Interviewer: The target is an excisionase-family DNA binding domain from Roseobacteraceae.

Its sequence is: MCCSKNSGCDDLRLLSRKQLIRRWQCGSDALFWRAERDGLLLPHRDGRRTGYAEGDVFAFEGGRPPKGLLEAYRADLMTPDDVAARCPLTRGTILDRARKGVLPARRIGTAWRFVPAEVARWLKTWP

The starting binder is: MSEEEKLEIAIKLGREKFKKAGLEKEFDKMLKWFKENFKGSPEEFLKRAEKTFKQSKEAKEASQ

Co-folded model of the target and the binder:
């Protein structure tokens, strides 16, 4: 349904496995194999280039950026230690907040990861 | 009382509150972060301490 006319999809951006491993600070060939097996993240071909469509990457991570925030969501993800370095909470408390859904978080394989813009917003709007 | 003196009192009282709840490590982390990132506003410290205490206590209770 979307992009049925094809000429209207001008913002397709492909990311390599190397770029995704850097973005996630984790990953292996096995992670990509499992994601493909389960239909969660499929490679895209653009001539001789193979990569992953950025929109599919966002969906794989747990959701696309809000409108107008695309560039903020392109930043590499934070680990729990990265979040702990920027706030007063211990790593354990951060993971508890993520598990409870009160701190927006992503799962990359078995790892917890965080979008910097979401962390910053969460830190500013603490209840 | 000066802002600095207010902050020192808040730190002392906060440490005792966290310690009694078994959260002294969490207090120490918060205090270090606060000193590195702020200029010692007592109001901001108390706000951060309250939020940190609640979240740390919830996390501790969830882990048993």
């Amino acid at each position: 349904m979307c992009c049925s006319k094809n000429s209207g999809c001008d913002d397709l951006r492909l990311l390599s496995r190397k770029q995704l491993i850097r973005r996630w600070q984790c990953g292996s060939d096995a992670l990509f194999w499992r994601a493909e097996r389960d239909g969660l993240l499929l490679p895209h071909r653009d001539g001789r280039r193979t990569g992953y469509a950025e929109g599919d990457v966002f969906a794989f991570e747990g959701g696309r950026p809000p409108k107008g925030l695309l560039e903020a969501y392109r930043a590499d993800l934070m680990t729990p230690d990265d979040v702990a370095a920027r706030c007063p909470l211990t790593r354990g408390t951060i993971l508890d907040r993520a598990r409870k859904g009160v701190l927006p978080a992503r799962r990359i394989g078995t790892a917890w990861r965080f979008v910097p813009a979401e962390v910053a917003r969460w830190l500013k709007t603490w209840p | 009382m000066s802002e600095e003196e207010k902050l020192e009192i808040a730190i002392k009282l906060g440490r005792e509150k966290f310690k009694k709840a078994g959260l002294e490590k969490e207090f120490d982390k918060m205090l270090k972060w606060f000193k590195e990132n702020f200029k010692g506003s007592p109001e901001e410290f108390l706000k951060r301490a309250e939020k940190t205490f609640k979240q740390s206590k919830e996390a501790k209770e969830a882990s048993q």

Designer: Every structure and outcome here comes from prediction, and none from measurement.

Interviewer: The first round is W33S, in the binder's second helix. What happens?

Designer: Computed binding goes down. The binder's W33 rests against the target's R86, C87 and P88, where a helix gives way to a loop. With serine, the prediction cannot place the binder reliably, probably because so small a side chain leaves that surface uncovered. The starting design remains the reference, the best so far, on which each new mutation is made and judged.

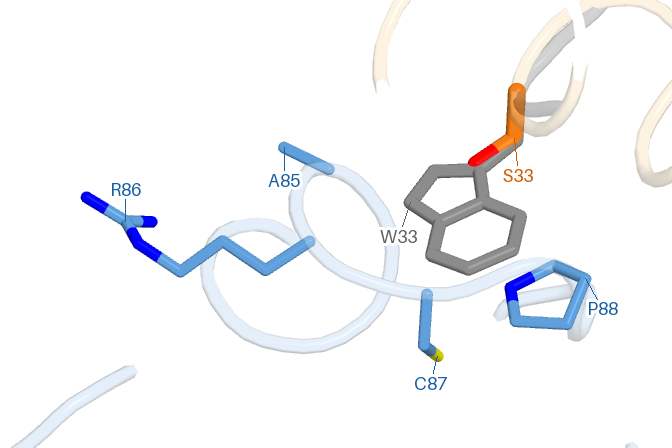
W33S laid onto the earlier design's pose, with the old side chain gray, the new one orange, and target residues A85, R86, C87 and P88 blue. In every panel, a dashed line is a polar contact in that particular model; only those that persist from model to model count as bonds in the text.

Interviewer: What about A62G, near the end of the binder's third helix?

Designer: Computed binding goes up sharply, and this becomes the reference. Alanine only grazes the target's D96 and K100, and glycine just brushes K100. Elsewhere, the binder's Q55 gains a hydrogen bond to the target's R97. A more flexible helix end may let nearby residues settle better, but the contacts at position 62 do not themselves explain so large a gain.

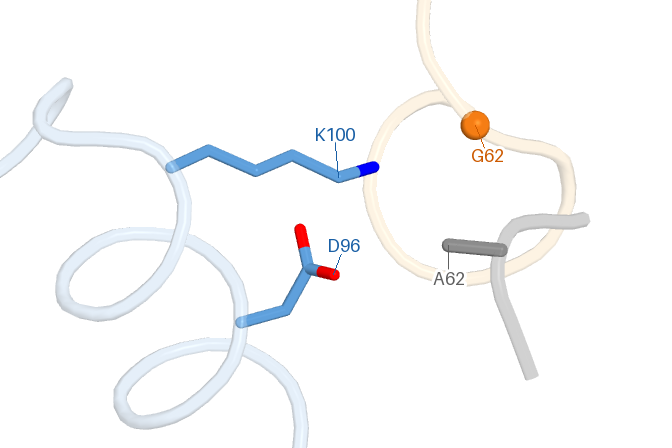
The binder's A62G beside target residues D96 and K100.

Interviewer: With G62 in place, how does Q55Y in the same helix fare?

Designer: Computed binding stays about level, so the reference keeps glutamine. Q55 hydrogen-bonds to the target's R97 and lies against W122 and W126. Tyrosine touches all three, plus the target's L89, but loses the hydrogen bond. The binder's R48 also gains a hydrogen bond to the target's P127 backbone, and its T52 meets L89. The gains and the loss appear to cancel.

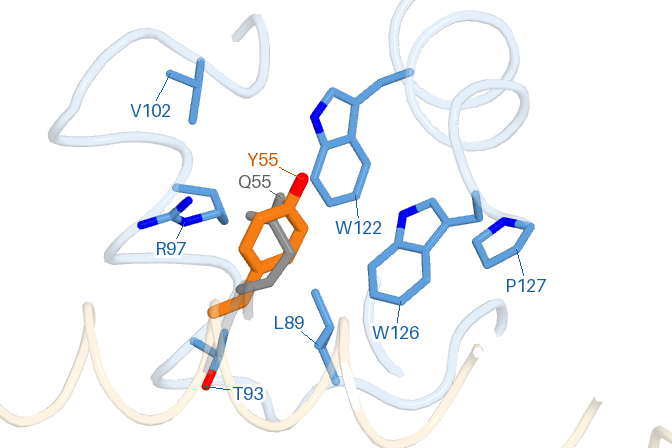
Q55Y among target residues including L89, R97, W122 and W126.

Interviewer: And A59I, one turn further along that helix?

Designer: That sends computed binding far down. The binder's A59 fits against T93 and D96 on a target helix, whereas the isoleucine variant has no dependable bound arrangement. Alanine's methyl group lets helices approach closely, and a larger, branched side chain probably holds them apart. Alanine stays.

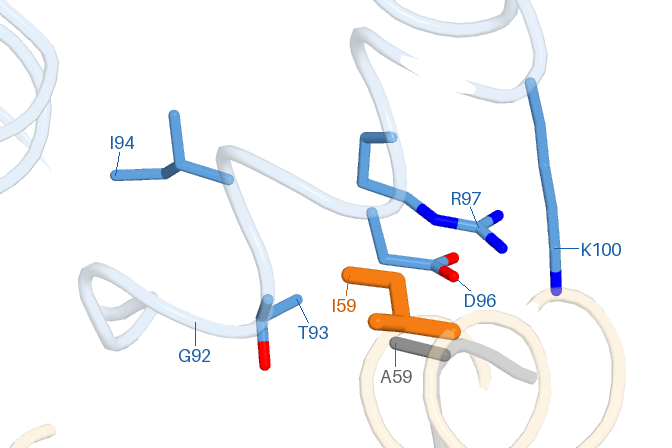
A59I laid onto the earlier design's pose, near target residues including T93, D96 and R97.

Interviewer: Back in the binder's second helix, what does E26G do?

Designer: Computed binding goes down steeply, and the mutation is dropped. E26 leans on the target's loop residue T90, and with glycine the binder's placement becomes uncertain. Glycine removes the side chain that makes this contact and also tends to loosen a helix from within. Either effect could contribute.

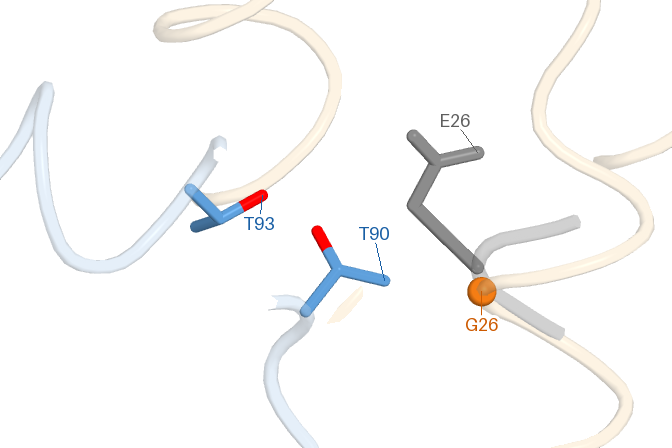
E26G with target residues T90 and T93.

Interviewer: How does the round with M30Y, also in the second helix, come out?

Designer: There is little change in computed binding. Methionine sits against the target's P88, and tyrosine does the same. A proline ring can pair with either a flexible nonpolar chain or an aromatic face, which may be why both serve. The reference retains M30.

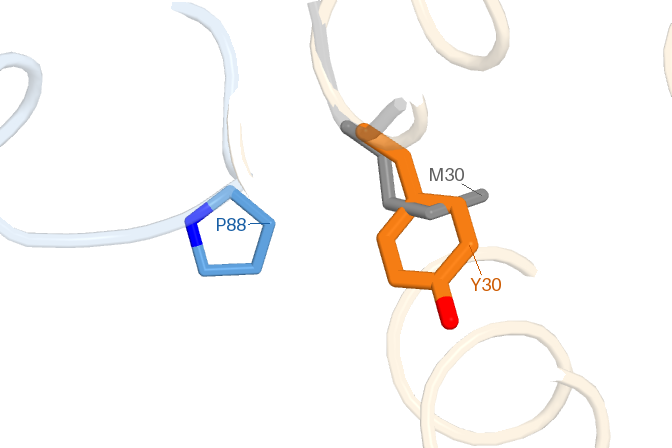
M30Y next to the target's P88.

Interviewer: What comes of A59T in the third helix?

Designer: Computed binding goes down a long way. Alanine's fit against the target's T93 and D96 gives way to a complex that cannot be modelled with confidence. Threonine is smaller and more polar than isoleucine, but both branch right beside the backbone and favor a helix less than alanine does. Together they suggest a shortage of room, so A59 is kept.

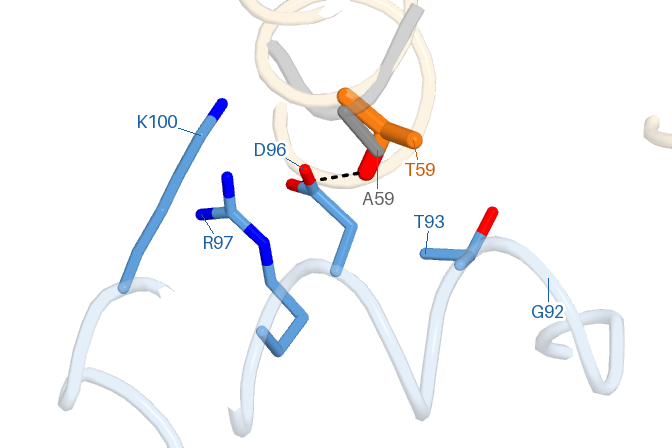
A59T with target residues G92, T93, D96, R97 and K100.

Interviewer: What is the result for K29W, in the second helix?

Designer: It takes computed binding down heavily. The binder's K29 hydrogen-bonds to the target's backbone at A84, C87 and L89, and lies along L89 and T90. Lysine's slim chain ends in a charged group that can serve several carbonyl oxygens at once. A bulky tryptophan cannot copy that, which probably explains why the variant finds no convincing position on the target. Lysine remains.

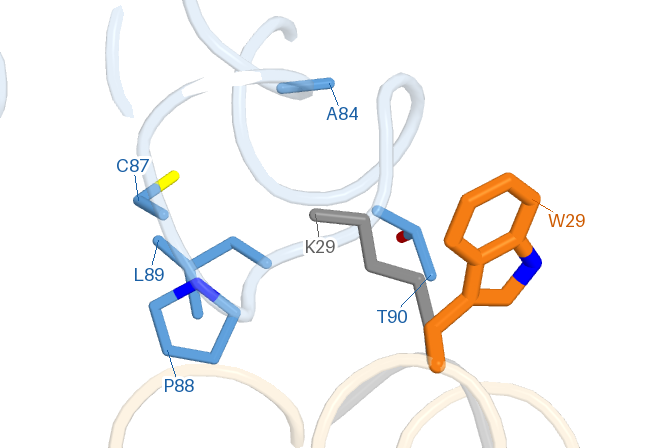
K29W laid onto the earlier design's pose, with target residues A84, C87, P88, L89 and T90.

Interviewer: And S56A, in the binder's third helix?

Designer: Computed binding goes down, so serine stays. S56 only skims the target's L89 and T93, and alanine keeps a faint touch on T93. Next door, the binder's Q55 gains contact with L89 but loses its hydrogen bond to the target's R97. The cost may therefore come through the neighbor.

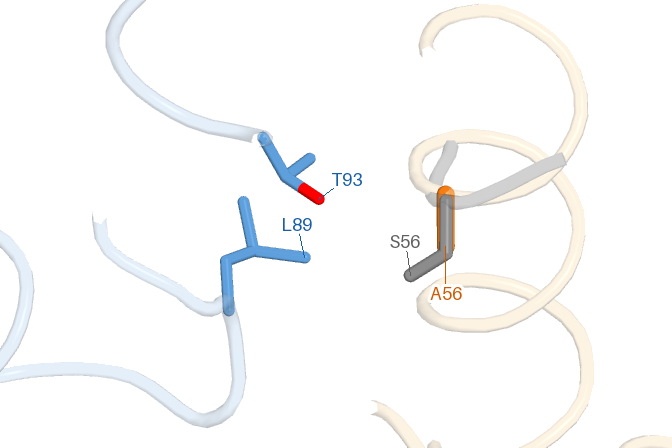
S56A near target residues L89 and T93.

Interviewer: How does E58K, in the same helix, compare with the reference?

Designer: Computed binding goes far down. The binder's E58 forms a salt bridge with the target's R97, and with lysine no trustworthy complex emerges. The mutation puts a positive charge opposite another positive charge, so it likely turns attraction into repulsion. The reference is unchanged.

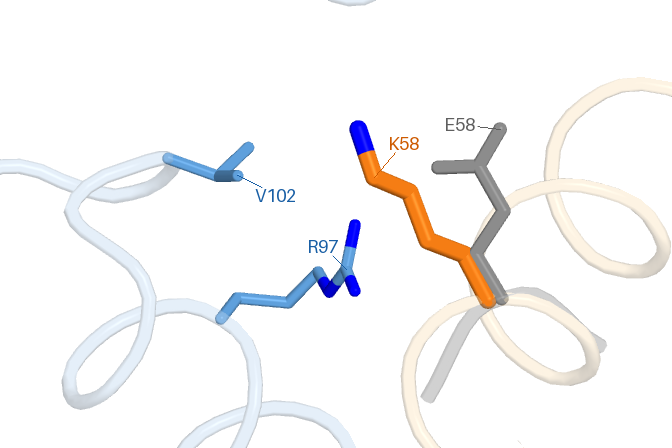
E58K laid onto the earlier design's pose, with target residues R97 and V102.

Interviewer: What happens with K29Q in the second helix?

Designer: This one brings computed binding down. Glutamine keeps the hydrogen bonds to the target's A84 and C87 backbone and rests on P88, L89 and T90, but it lacks lysine's bond to the L89 backbone. A neutral amide seems only a partial substitute for a charged donor where a target helix ends and carbonyl oxygens are typically exposed. K29 is retained.

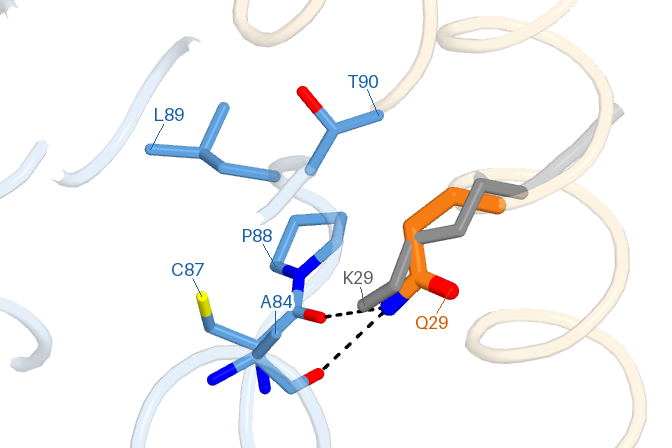
K29Q with target residues A84, C87, P88, L89 and T90.

Interviewer: What does R48V do, earlier in the binder's third helix?

Designer: Computed binding goes up, and V48 joins G62 in the reference. Arginine has no consistent partner on the target, while valine nestles against P88 and P127. A compact nonpolar side chain plausibly suits those proline rings better than a long, charged one.

Other binder residues adjust too and may share in the gain. K47 reaches the target's P127, K51 hydrogen-bonds to the target's T125 backbone, and Q55 gains packing against the target's R97 while leaving W122.

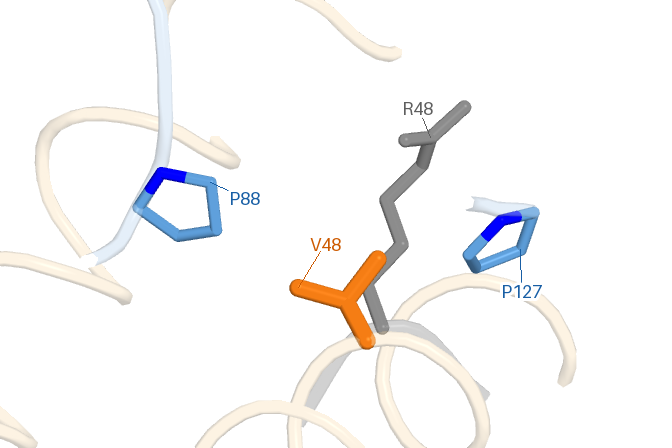
R48V with target residues P88 and P127.

Interviewer: On that reference, how does S56I fare in the same helix?

Designer: Computed binding goes down. Despite its bulk, isoleucine makes only glancing contact with the target's L89 and T93, as serine does. The binder's W33 picks up the target's W126, but its E26 loses T90 and its V48 loses P88. As with alanine, the mutation seems to disturb contacts elsewhere while adding nothing locally. Serine holds its place.

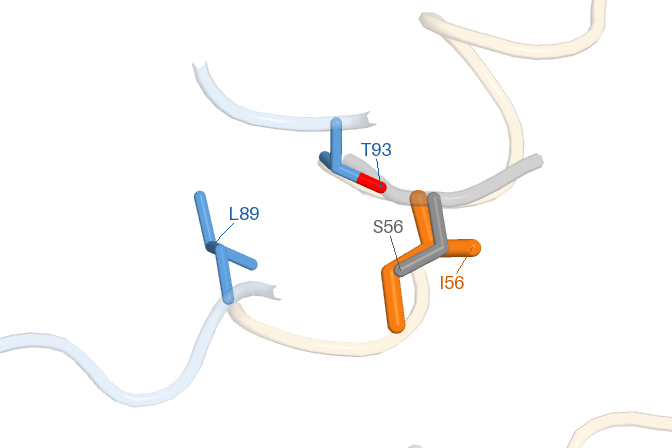
S56I beside target residues L89 and T93.

Interviewer: And the round with E26D, in the second helix?

Designer: It moves computed binding up, so D26 is carried forward. Aspartate keeps glutamate's contact with the target's T90 and adds a hydrogen bond to T93, while the binder's Q55 gains contact with the target's L89. The charge is the same and the chain is one carbon shorter, so the benefit probably lies in where the carboxylate sits relative to T93.

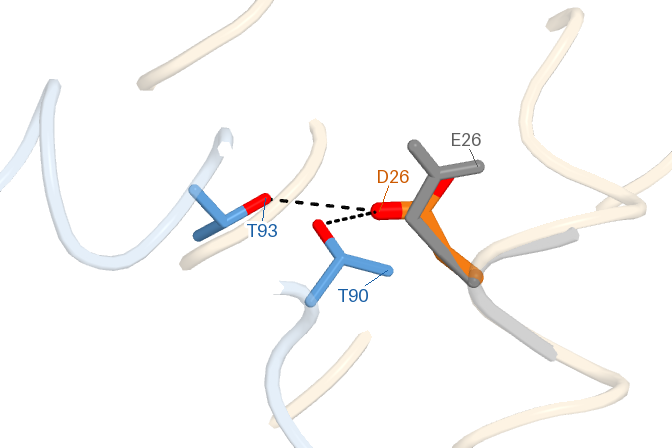
E26D with target residues T90 and T93.

Interviewer: What about E58W in the third helix?

Designer: Computed binding goes down sharply, and glutamate stays. Tryptophan spreads over the target's R97, K100 and V102 and makes a backbone hydrogen bond to K100, but the salt bridge with R97 is gone. Elsewhere, the binder's K29, F38 and A59 gain contacts with the target's A84, P127 and K100, respectively, while its W33, V48 and Q55 lose R86, P88 and L89. The new contacts apparently cannot repay the lost charge pair and the disturbed packing.

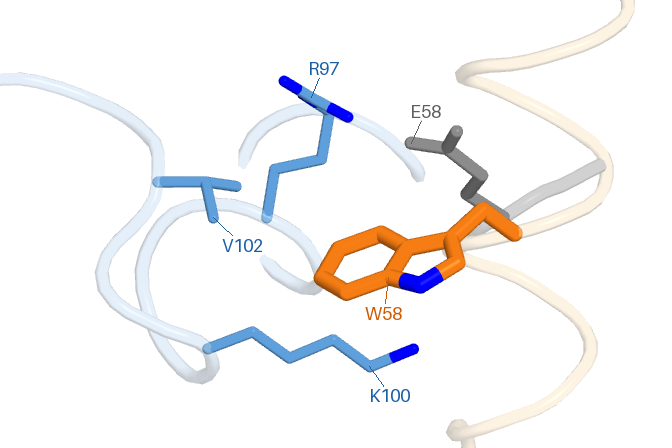
E58W with target residues R97, K100 and V102.

Interviewer: How does E58Y do at that position?

Designer: Computed binding again goes down by a wide margin. Tyrosine lies against the target's K100 and V102, with no bridge to R97. The binder's D26 gains a hydrogen bond to the target's T90 backbone and packing against T93. Its K51 meets the target's P127 but loses a hydrogen bond to T125, and its K47 and V48 part from P127 and P88. Every replacement tried for E58 removes the negative charge, which points to the salt bridge as the common cause. E58 is kept.

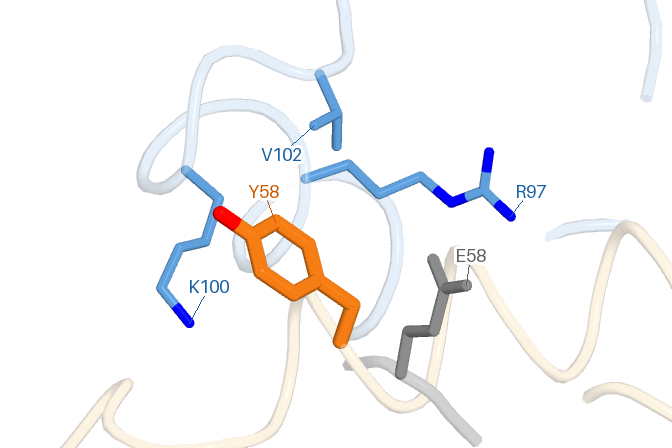
E58Y beside target residues R97, K100 and V102.

Interviewer: What happens with K29E, in the second helix?

Designer: Computed binding goes down steeply, leaving the reference as it is. Lysine bonds to the target's backbone at A84, C87 and L89 and runs alongside P88, L89 and T90, whereas the glutamate variant cannot be placed with any certainty. A carboxylate has no hydrogen to donate to backbone oxygens and is likely repelled by them.

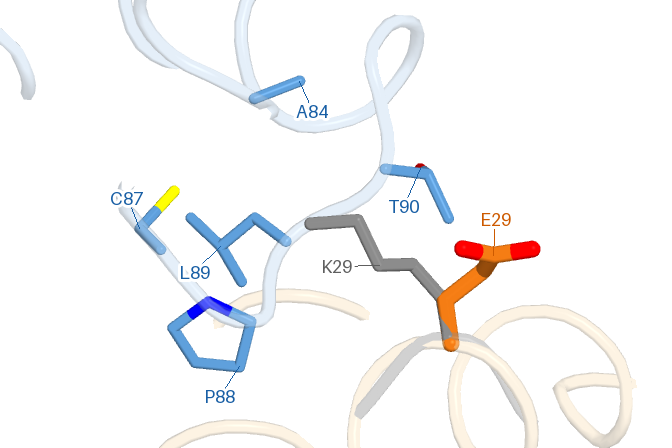
K29E laid onto the earlier design's pose, with target residues A84, C87, P88, L89 and T90.

Interviewer: Which design comes out best overall?

Designer: The one carrying E26D, R48V and A62G. Its computed binding is far above the starting design's, and its interface is predicted with confidence.

Its sequence is: MSEEEKLEIAIKLGREKFKKAGLEKDFDKMLKWFKENFKGSPEEFLKVAEKTFKQSKEAKEGSQ

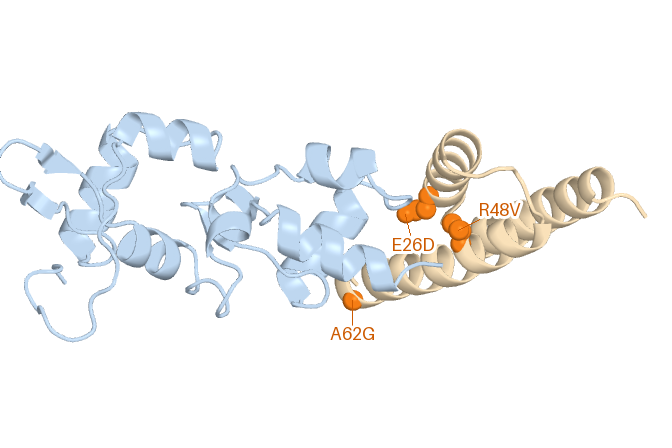
The whole final complex, with the target pale blue, the binder pale orange, and the side chains that differ from the start as orange spheres.

Interviewer: So what does this target want from a binder?

Designer: The predictions favor two helices that cover the target's loop from C87 to T90, the helix bearing T93 and R97, and the tail around W126 and P127.

On the binder's second helix, they favor lysine at 29, a slender, positive donor for the target's backbone. A short acid at 26 reaches T93, and a broad aromatic at 33 covers R86 through P88. Either methionine or tyrosine at 30 can lie against P88.

On the third helix, they favor a compact nonpolar residue at 48 for the target's prolines, with the binder's K47 and K51 along the target's tail. The target's R97 is served by a salt bridge from glutamate at 58 and a hydrogen bond from glutamine at 55, though tyrosine does about as well at 55. Small residues complete the face: serine at 56, alanine at 59 and glycine at 62.

The predictions argue against reversing the charge at 29 or 58, putting aromatic bulk at either, adding a branched side chain at 59, or stripping back the side chains at 26 and 33 to glycine or serine. Here, extra contacts appear to count for less than well-placed charges and a close fit.